Scientist: The target is a eukaryotic acireductone dioxygenase, with this sequence: MVEAWYMDESGEDQRAPHRQEPHRPVSLEQLRRLGVFYWKLDADNYETDPDLARIRKEKNYSWMDIIMIHKDKMPDYQDKIKIFYEEHLHLDDEIRYILEGSGYFDVRDKDDKWIRIFTEKGDMITIPAGIYHRFTLDENVCIWLYLLHS

The starting minibinder is: SEDEEEIEEVLEEVIEEGIRRMREALAQGKKLIREINKEIALDLIKMVLERYKESPFMQELFLKKFNESEKIRRAFGQSKETRKELIEKARKM

A model of the two together, with the target as the first chain:
């Protein structure tokens, strides 16, 4: 289930939740206003899921790839996790769909404040063009990502 | 006004050229990190100020519109605070 909140300013481990005190949750409506859309899908059947197929057609998401981020199974893991956490933007909308595991997608709001988005199996979000973002695993060992874009 | 219409066209030119440069960076295998996008935006601000070097009025109208533009924010990903910083840097050229 997707949850989101404004991050604290702590310099602790990037995989920690970084919730503010008091907690400042961010609603799906707030995310939608930033252009971050959300779906919950059946990740176990993603290859034949008619809902995924419909969304891909409606949004013109024709390109796809699957990556696994795992300490013991990903070539150049340490370099790649640094690259994933480097803040950047894309020129096209991109979809992140969690097939297994969990992790955090951080996005900047209009005031350059970090919003941390917790995603887990079955969560799919849009990261719109022009928004700075980054990715990190949470405290779990791995994640399987379905990458989509047009 | 005609001056504002001209500046809106210049803003569109800035956006088009900014996207072109960002696509070039991507083609070179670079990520569009903040530093790259700020450098592109700064260079384009300087180019417009040079274009209008004989008209402080048009320079200031451009800078105001650049700072206020949501289209510029979405193209370069820069907050209003960051855009103010870039504008001040460009004035010191």

Colleague: Every structure and every effect on binding here is a computational prediction, not a measurement.

Scientist: The binder's Gln78, in a loop, hydrogen-bonds to the target's Tyr132. Is p.Gln78Phe predicted to impair binding?

Colleague: No, predicted binding improves, and this variant becomes the current lead. Phenylalanine gives up the hydrogen bond and only grazes Tyr132. That bond seems dispensable, but so light a contact doesn't explain the gain.

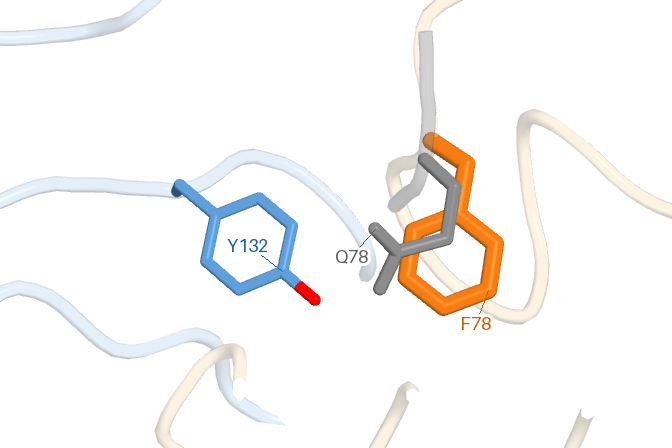
The p.Gln78Phe edit beside the target's Tyr132, with the old side chain in gray, the new one in orange and target residues in blue. The close-ups each come from a single predicted structure, whose polar contacts are dashed; only those that persist from model to model count as bonds in the text.

Scientist: Ile19, in the binder's first helix, just brushes the target's Leu91. What's your verdict on p.Ile19Phe: a help, a hindrance, or neither?

Colleague: Neither, in the prediction, so the edit isn't kept. The larger ring does rest against Leu91, but the binder's Met22, Arg23, Leu26 and Leu32 already surround that residue, so more coverage may add little.

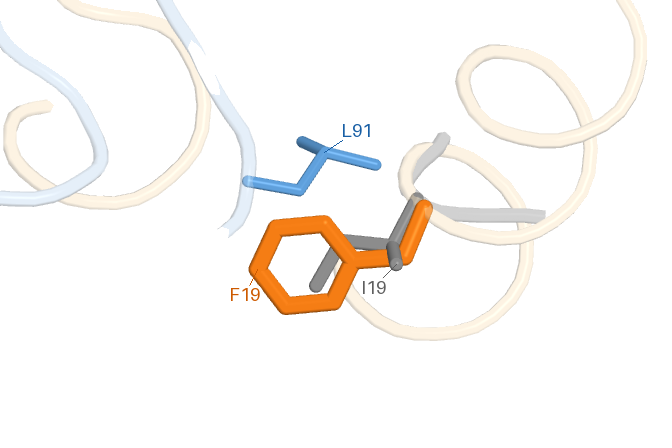
The p.Ile19Phe edit with the target's Leu91.

Scientist: The binder's loop residue Ser79 sits against the target's Asp112 and hydrogen-bonds to it. How does p.Ser79His fare compared with the current lead?

Colleague: It's predicted to fare worse. Histidine still touches Asp112 but loses the hydrogen bond, and the binder's Arg73 comes away from the target's Lys110. A small hydroxyl probably reaches the carboxylate at a distance and angle that the bulkier ring can't match.

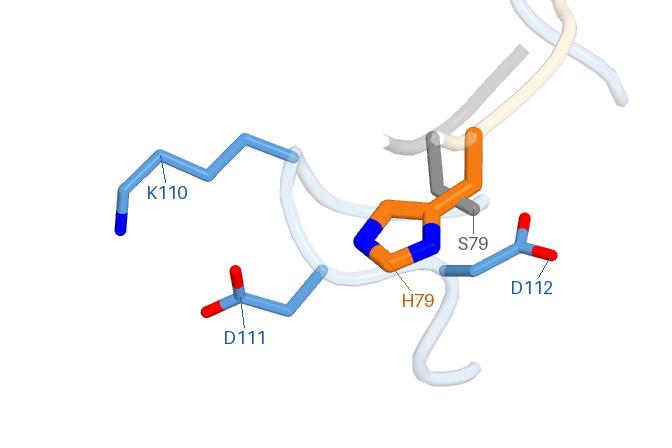
The p.Ser79His edit with the target's Lys110, Asp111 and Asp112.

Scientist: Leu32, in the loop after the binder's first helix, lies against the target's Leu89 and Leu91, and its backbone hydrogen-bonds to that of Leu89. Quick check on p.Leu32Asn: gain, loss, or wash?

Colleague: A large predicted loss, with no reliable placement of the binder. Asparagine is close to leucine in size, but polar. It probably can't supply the close nonpolar fit that holds the backbones together.

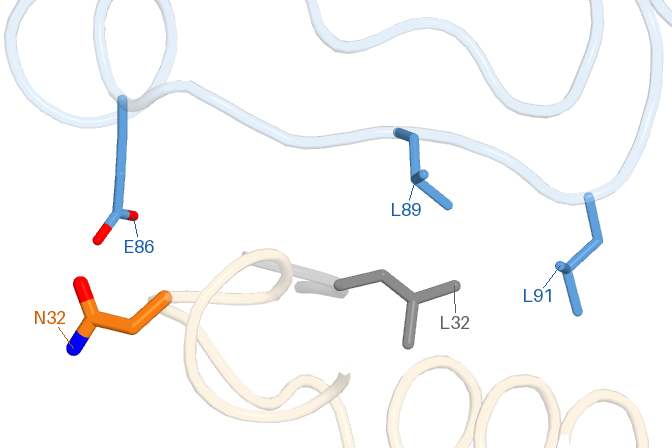
The p.Leu32Asn variant laid onto the earlier design's pose, with the target's Glu86, Leu89 and Leu91.

Scientist: Next along that binder loop, Ile33 rests on the target's Glu86. Is p.Ile33Phe expected to impair binding?

Colleague: Yes, predicted binding is badly impaired. Phenylalanine still meets Glu86, but the binder's Lys31 loses its hydrogen bond to the backbone of the target's Ile83 and its salt bridge with Glu86. The binder's Arg73 also leaves the target's Lys110. The ring may be too bulky to let the loop sit as before.

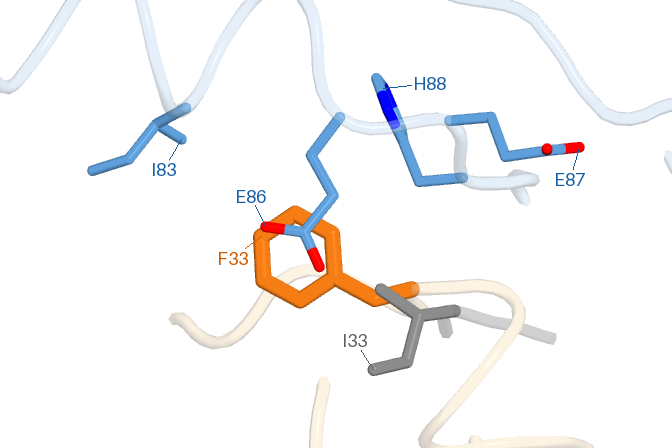
The p.Ile33Phe edit with the target's Ile83, Glu86, Glu87 and His88.

Scientist: Back to the binder's Leu32, nestled against the target's Leu89 and Leu91. Would p.Leu32Ala help, hinder, or do neither?

Colleague: It's a major hindrance in the prediction, and the complex takes no dependable shape. Alanine can still make a backbone hydrogen bond, but its methyl group is probably too short to fill the space leucine leaves.

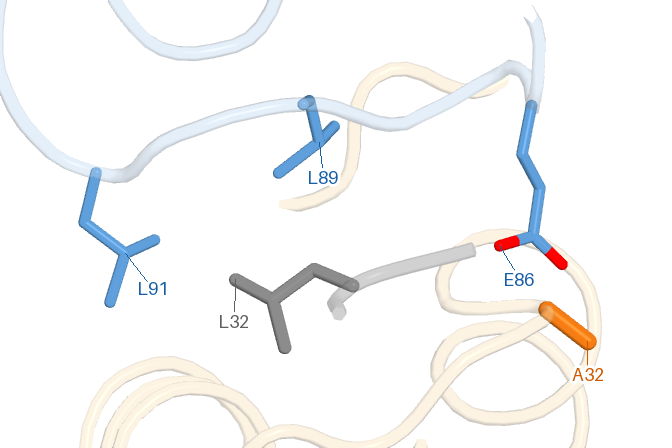
The p.Leu32Ala variant superimposed on the earlier design's pose, with the target's Glu86, Leu89 and Leu91.

Scientist: And p.Leu32Phe, which offers those same target leucines a larger nonpolar group? How does it compare with the current lead?

Colleague: It's predicted to fare far worse, with the binder's position left uncertain. Being hydrophobic doesn't seem to be enough, and a flat, rigid ring may not fit where a branched chain does.

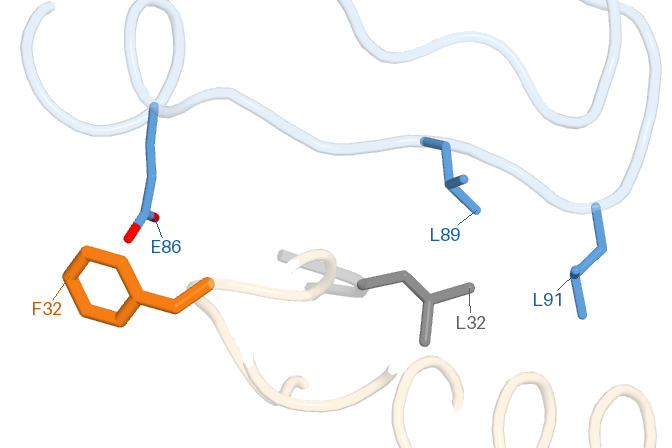
The p.Leu32Phe variant in the earlier design's pose, with the target's Glu86, Leu89 and Leu91.

Scientist: Then p.Leu32Tyr, again replacing the contact with the target's Leu89 and Leu91: gain, loss, or wash?

Colleague: A heavy computed loss, and no convincing docked arrangement. Tyrosine likely shares phenylalanine's shape problem, and adds a hydroxyl that would need a partner if buried.

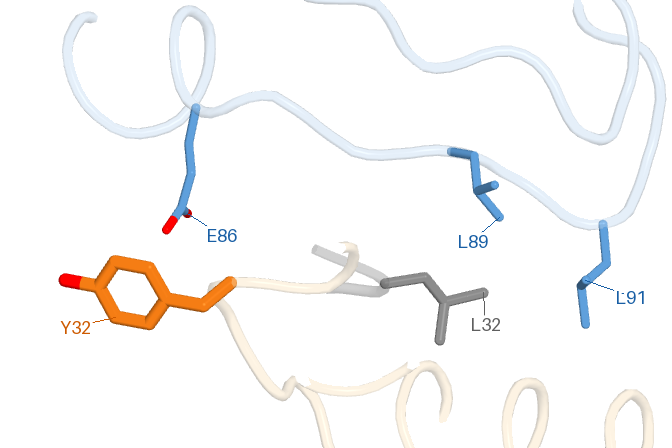
The p.Leu32Tyr variant overlaid on the earlier design's pose, with the target's Glu86, Leu89 and Leu91.

Scientist: Methionine is nonpolar, flexible and near leucine in volume. Facing that same pair of target leucines, does p.Leu32Met impair predicted binding?

Colleague: Yes, severely, and the prediction settles on no trustworthy complex. That even this conservative swap fares so poorly suggests that leucine's branched shape matters along with its size and greasiness.

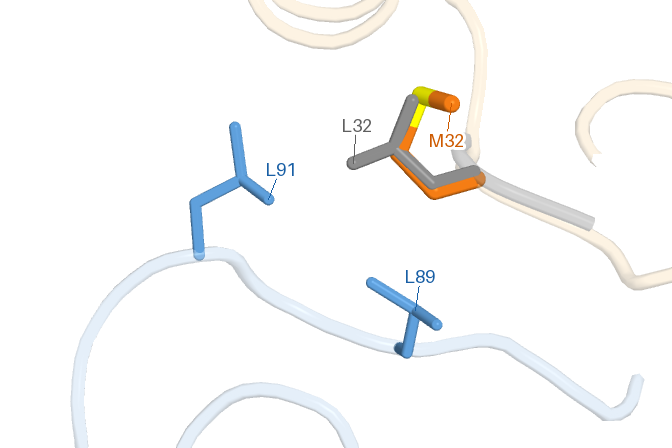
The p.Leu32Met edit with the target's Leu89 and Leu91.

Scientist: Ala75, in the binder's fourth helix, has no consistent contact with the target. What's your verdict on p.Ala75Leu?

Colleague: A predicted help, so it joins Phe78 in the current lead. Leu75 lightly touches the target's Leu89 and Leu91, while the binder's Leu26 loses its contact with Leu91. The longer side chain may fill out the edge of this hydrophobic cluster, though such faint contacts make that a tentative explanation.

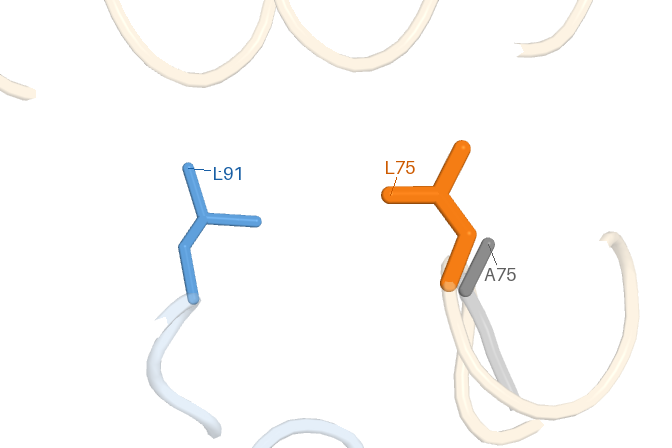
The p.Ala75Leu edit with the target's Leu91.

Scientist: In this lead, the binder's Leu32 keeps its backbone bond to the target's Leu89 and its packing against Leu89 and Leu91. How does p.Leu32Pro fare?

Colleague: Far worse in the prediction, which can't place the binder with confidence. Proline lacks a backbone NH and constrains the loop, so it could disturb the backbone pairing as well as remove leucine's fit.

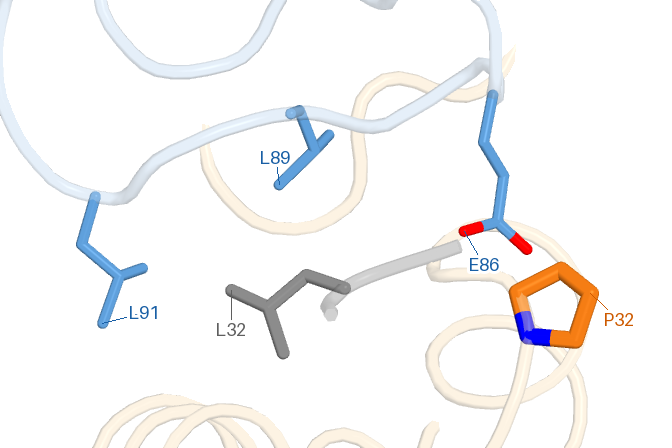
The p.Leu32Pro variant laid onto the earlier design's pose, with the target's Glu86, Leu89 and Leu91.

Scientist: Asn37, in the binder's second helix, hydrogen-bonds to the target's Tyr132. Is p.Asn37Met a gain, a loss, or a wash?

Colleague: A predicted loss. Methionine lies against the target's Leu89 and Tyr132, but the hydrogen bond is gone. The added nonpolar contact apparently doesn't repay it, so this bond to Tyr132 seems more valuable than the one the binder's Gln78 made.

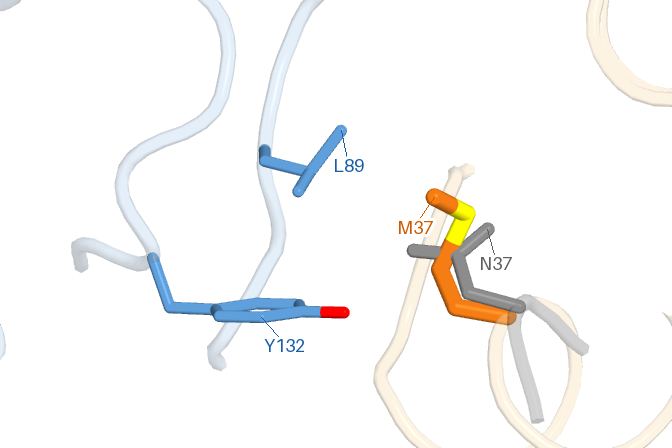
The p.Asn37Met edit with the target's Leu89 and Tyr132.

Scientist: In the same binder helix, Arg34 forms salt bridges with the target's Glu87 and Asp112 and leans on Glu87 and Tyr132, though it's also near the target's positively charged Arg108. Is p.Arg34Asp expected to impair binding?

Colleague: Yes, predicted binding falls sharply, and no credible bound arrangement emerges. Aspartate lacks arginine's reach and would bring a negative charge toward acidic residues. Any attraction to Arg108 seems unable to make up for the lost salt bridges and packing.

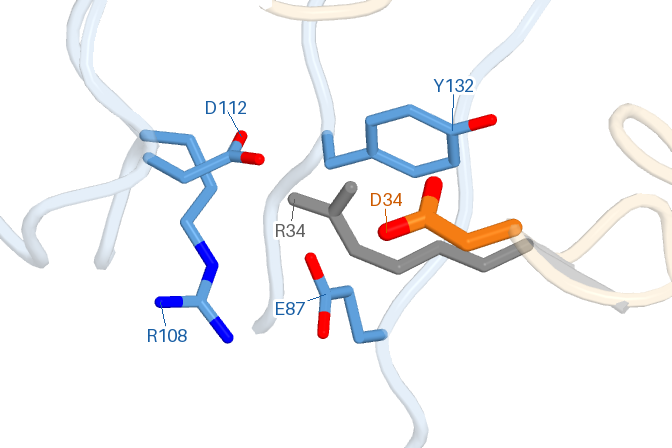
The p.Arg34Asp variant superimposed on the earlier design's pose, with the target's Glu87, Arg108, Asp112 and Tyr132.

Scientist: The binder's loop residue Lys31 hydrogen-bonds to the backbone of the target's Ile83, forms a salt bridge with Glu86 and rests on His88. Would p.Lys31Leu be a help, a hindrance, or neither?

Colleague: A help, by the prediction, and it's carried into the current lead alongside Leu75 and Phe78. Leucine gives up the polar interactions and sits against Ile83, Glu86 and His88. Lysine is costly to strip of water and hold still, so a compact nonpolar group covering the same patch may be the better bargain.

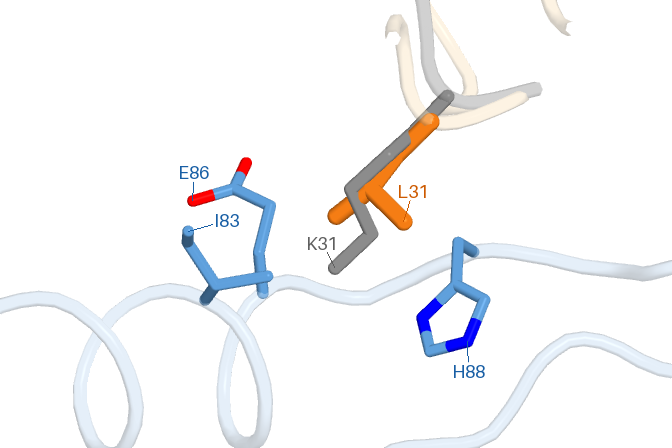
The p.Lys31Leu edit with the target's Ile83, Glu86 and His88.

Scientist: Beside it, the binder's Leu32 still engages the target's Leu89 and Leu91. How does p.Leu32Gln compare with the current lead?

Colleague: It's predicted to fare much worse, with no well-defined complex. Glutamine brings a polar amide to a nonpolar site and, like the other replacements, probably fails to reproduce leucine's shape.

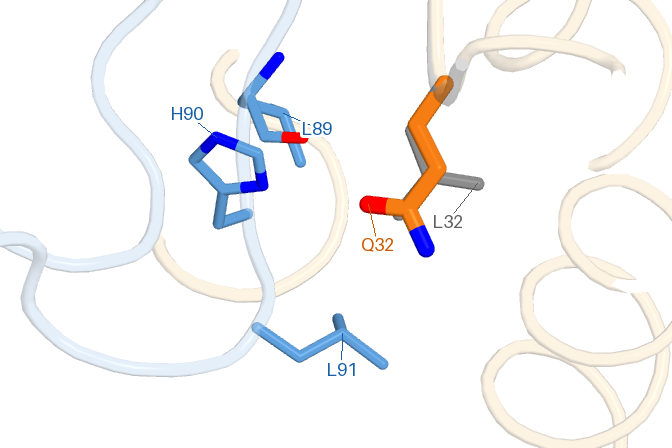
The p.Leu32Gln edit with the target's Leu89, His90 and Leu91.

Scientist: Phe76, in the binder's fourth helix, hydrogen-bonds through its backbone to the target's Tyr132. Quick check on p.Phe76Thr: gain, loss, or wash?

Colleague: A large predicted loss. The backbone bond survives, and the binder's Leu26 even regains contact with the target's Leu91, so the contacts don't account for it. The ring may support the binder's own packing, and threonine is also less suited to a helix.

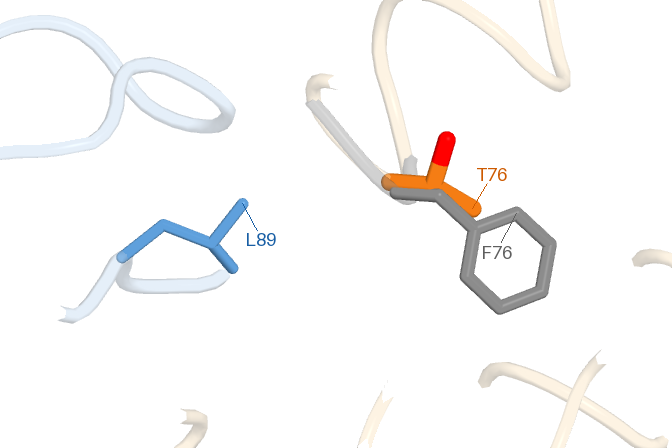
The p.Phe76Thr edit with the target's Leu89.

Scientist: The binder's Arg34 still bridges the target's Glu87 and Asp112 and lies against Tyr132. Does p.Arg34Gly impair predicted binding?

Colleague: Yes, greatly, leaving the binder without a reliable position. Glycine adds no opposing charge, so losing arginine's salt bridges and packing may be damaging enough on its own. It could also loosen the helix.

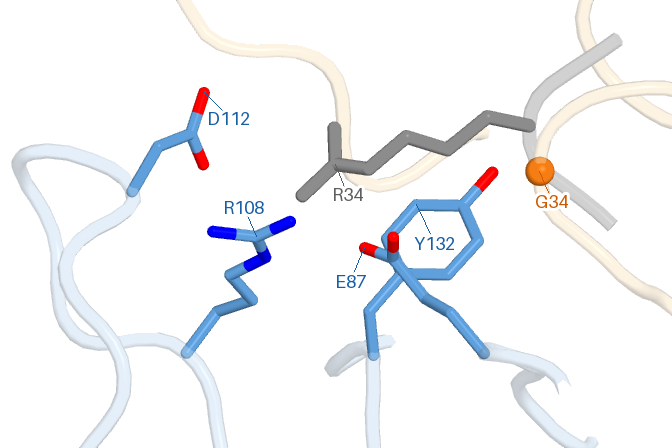
The p.Arg34Gly edit with the target's Glu87, Arg108, Asp112 and Tyr132.

Scientist: Which design comes out best overall?

Colleague: The one carrying p.Lys31Leu/p.Ala75Leu/p.Gln78Phe. It's predicted to bind far better than the starting design, and its interface is modelled with confidence. Its sequence is: SEDEEEIEEVLEEVIEEGIRRMREALAQGKLLIREINKEIALDLIKMVLERYKESPFMQELFLKKFNESEKIRRLFGFSKETRKELIEKARKM

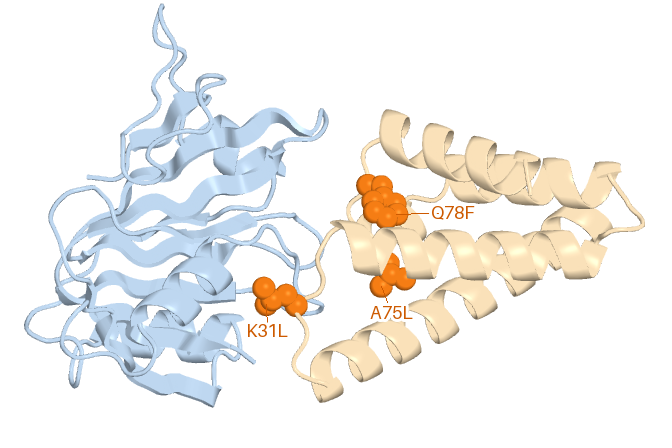
The whole final complex, with the target in pale blue, the binder in pale orange and the side chains that differ from the start as orange spheres.

Scientist: So what does this target want from a binder?

Colleague: The predictions favor an interface built on the binder's Leu32 and Arg34. Position 32 wants leucine specifically, pairing its backbone with the target's Leu89 and fitting against Leu89 and Leu91, while the binder's Met22 and Arg23 also cover Leu91. Position 34 wants a long, positive side chain that reaches the target's Glu87 and Asp112.

Around those, they favor leucine at binder position 31 against the target's Ile83, Glu86 and His88, and isoleucine at 33 against Glu86. Small hydrogen-bonding side chains suit binder positions 37 and 79, with asparagine meeting the target's Tyr132 and serine meeting Asp112. The binder's Leu75, Phe76 and Phe78 are preferred too, although their direct contacts say little about why.

The predictions argue against replacing the binder's Leu32, even conservatively, removing or reversing the charge at 34, putting a bulky ring at 33, or shrinking 76 to threonine. They also disfavor trading the hydrogen bonds at 37 and 79 for larger side chains that merely touch the target.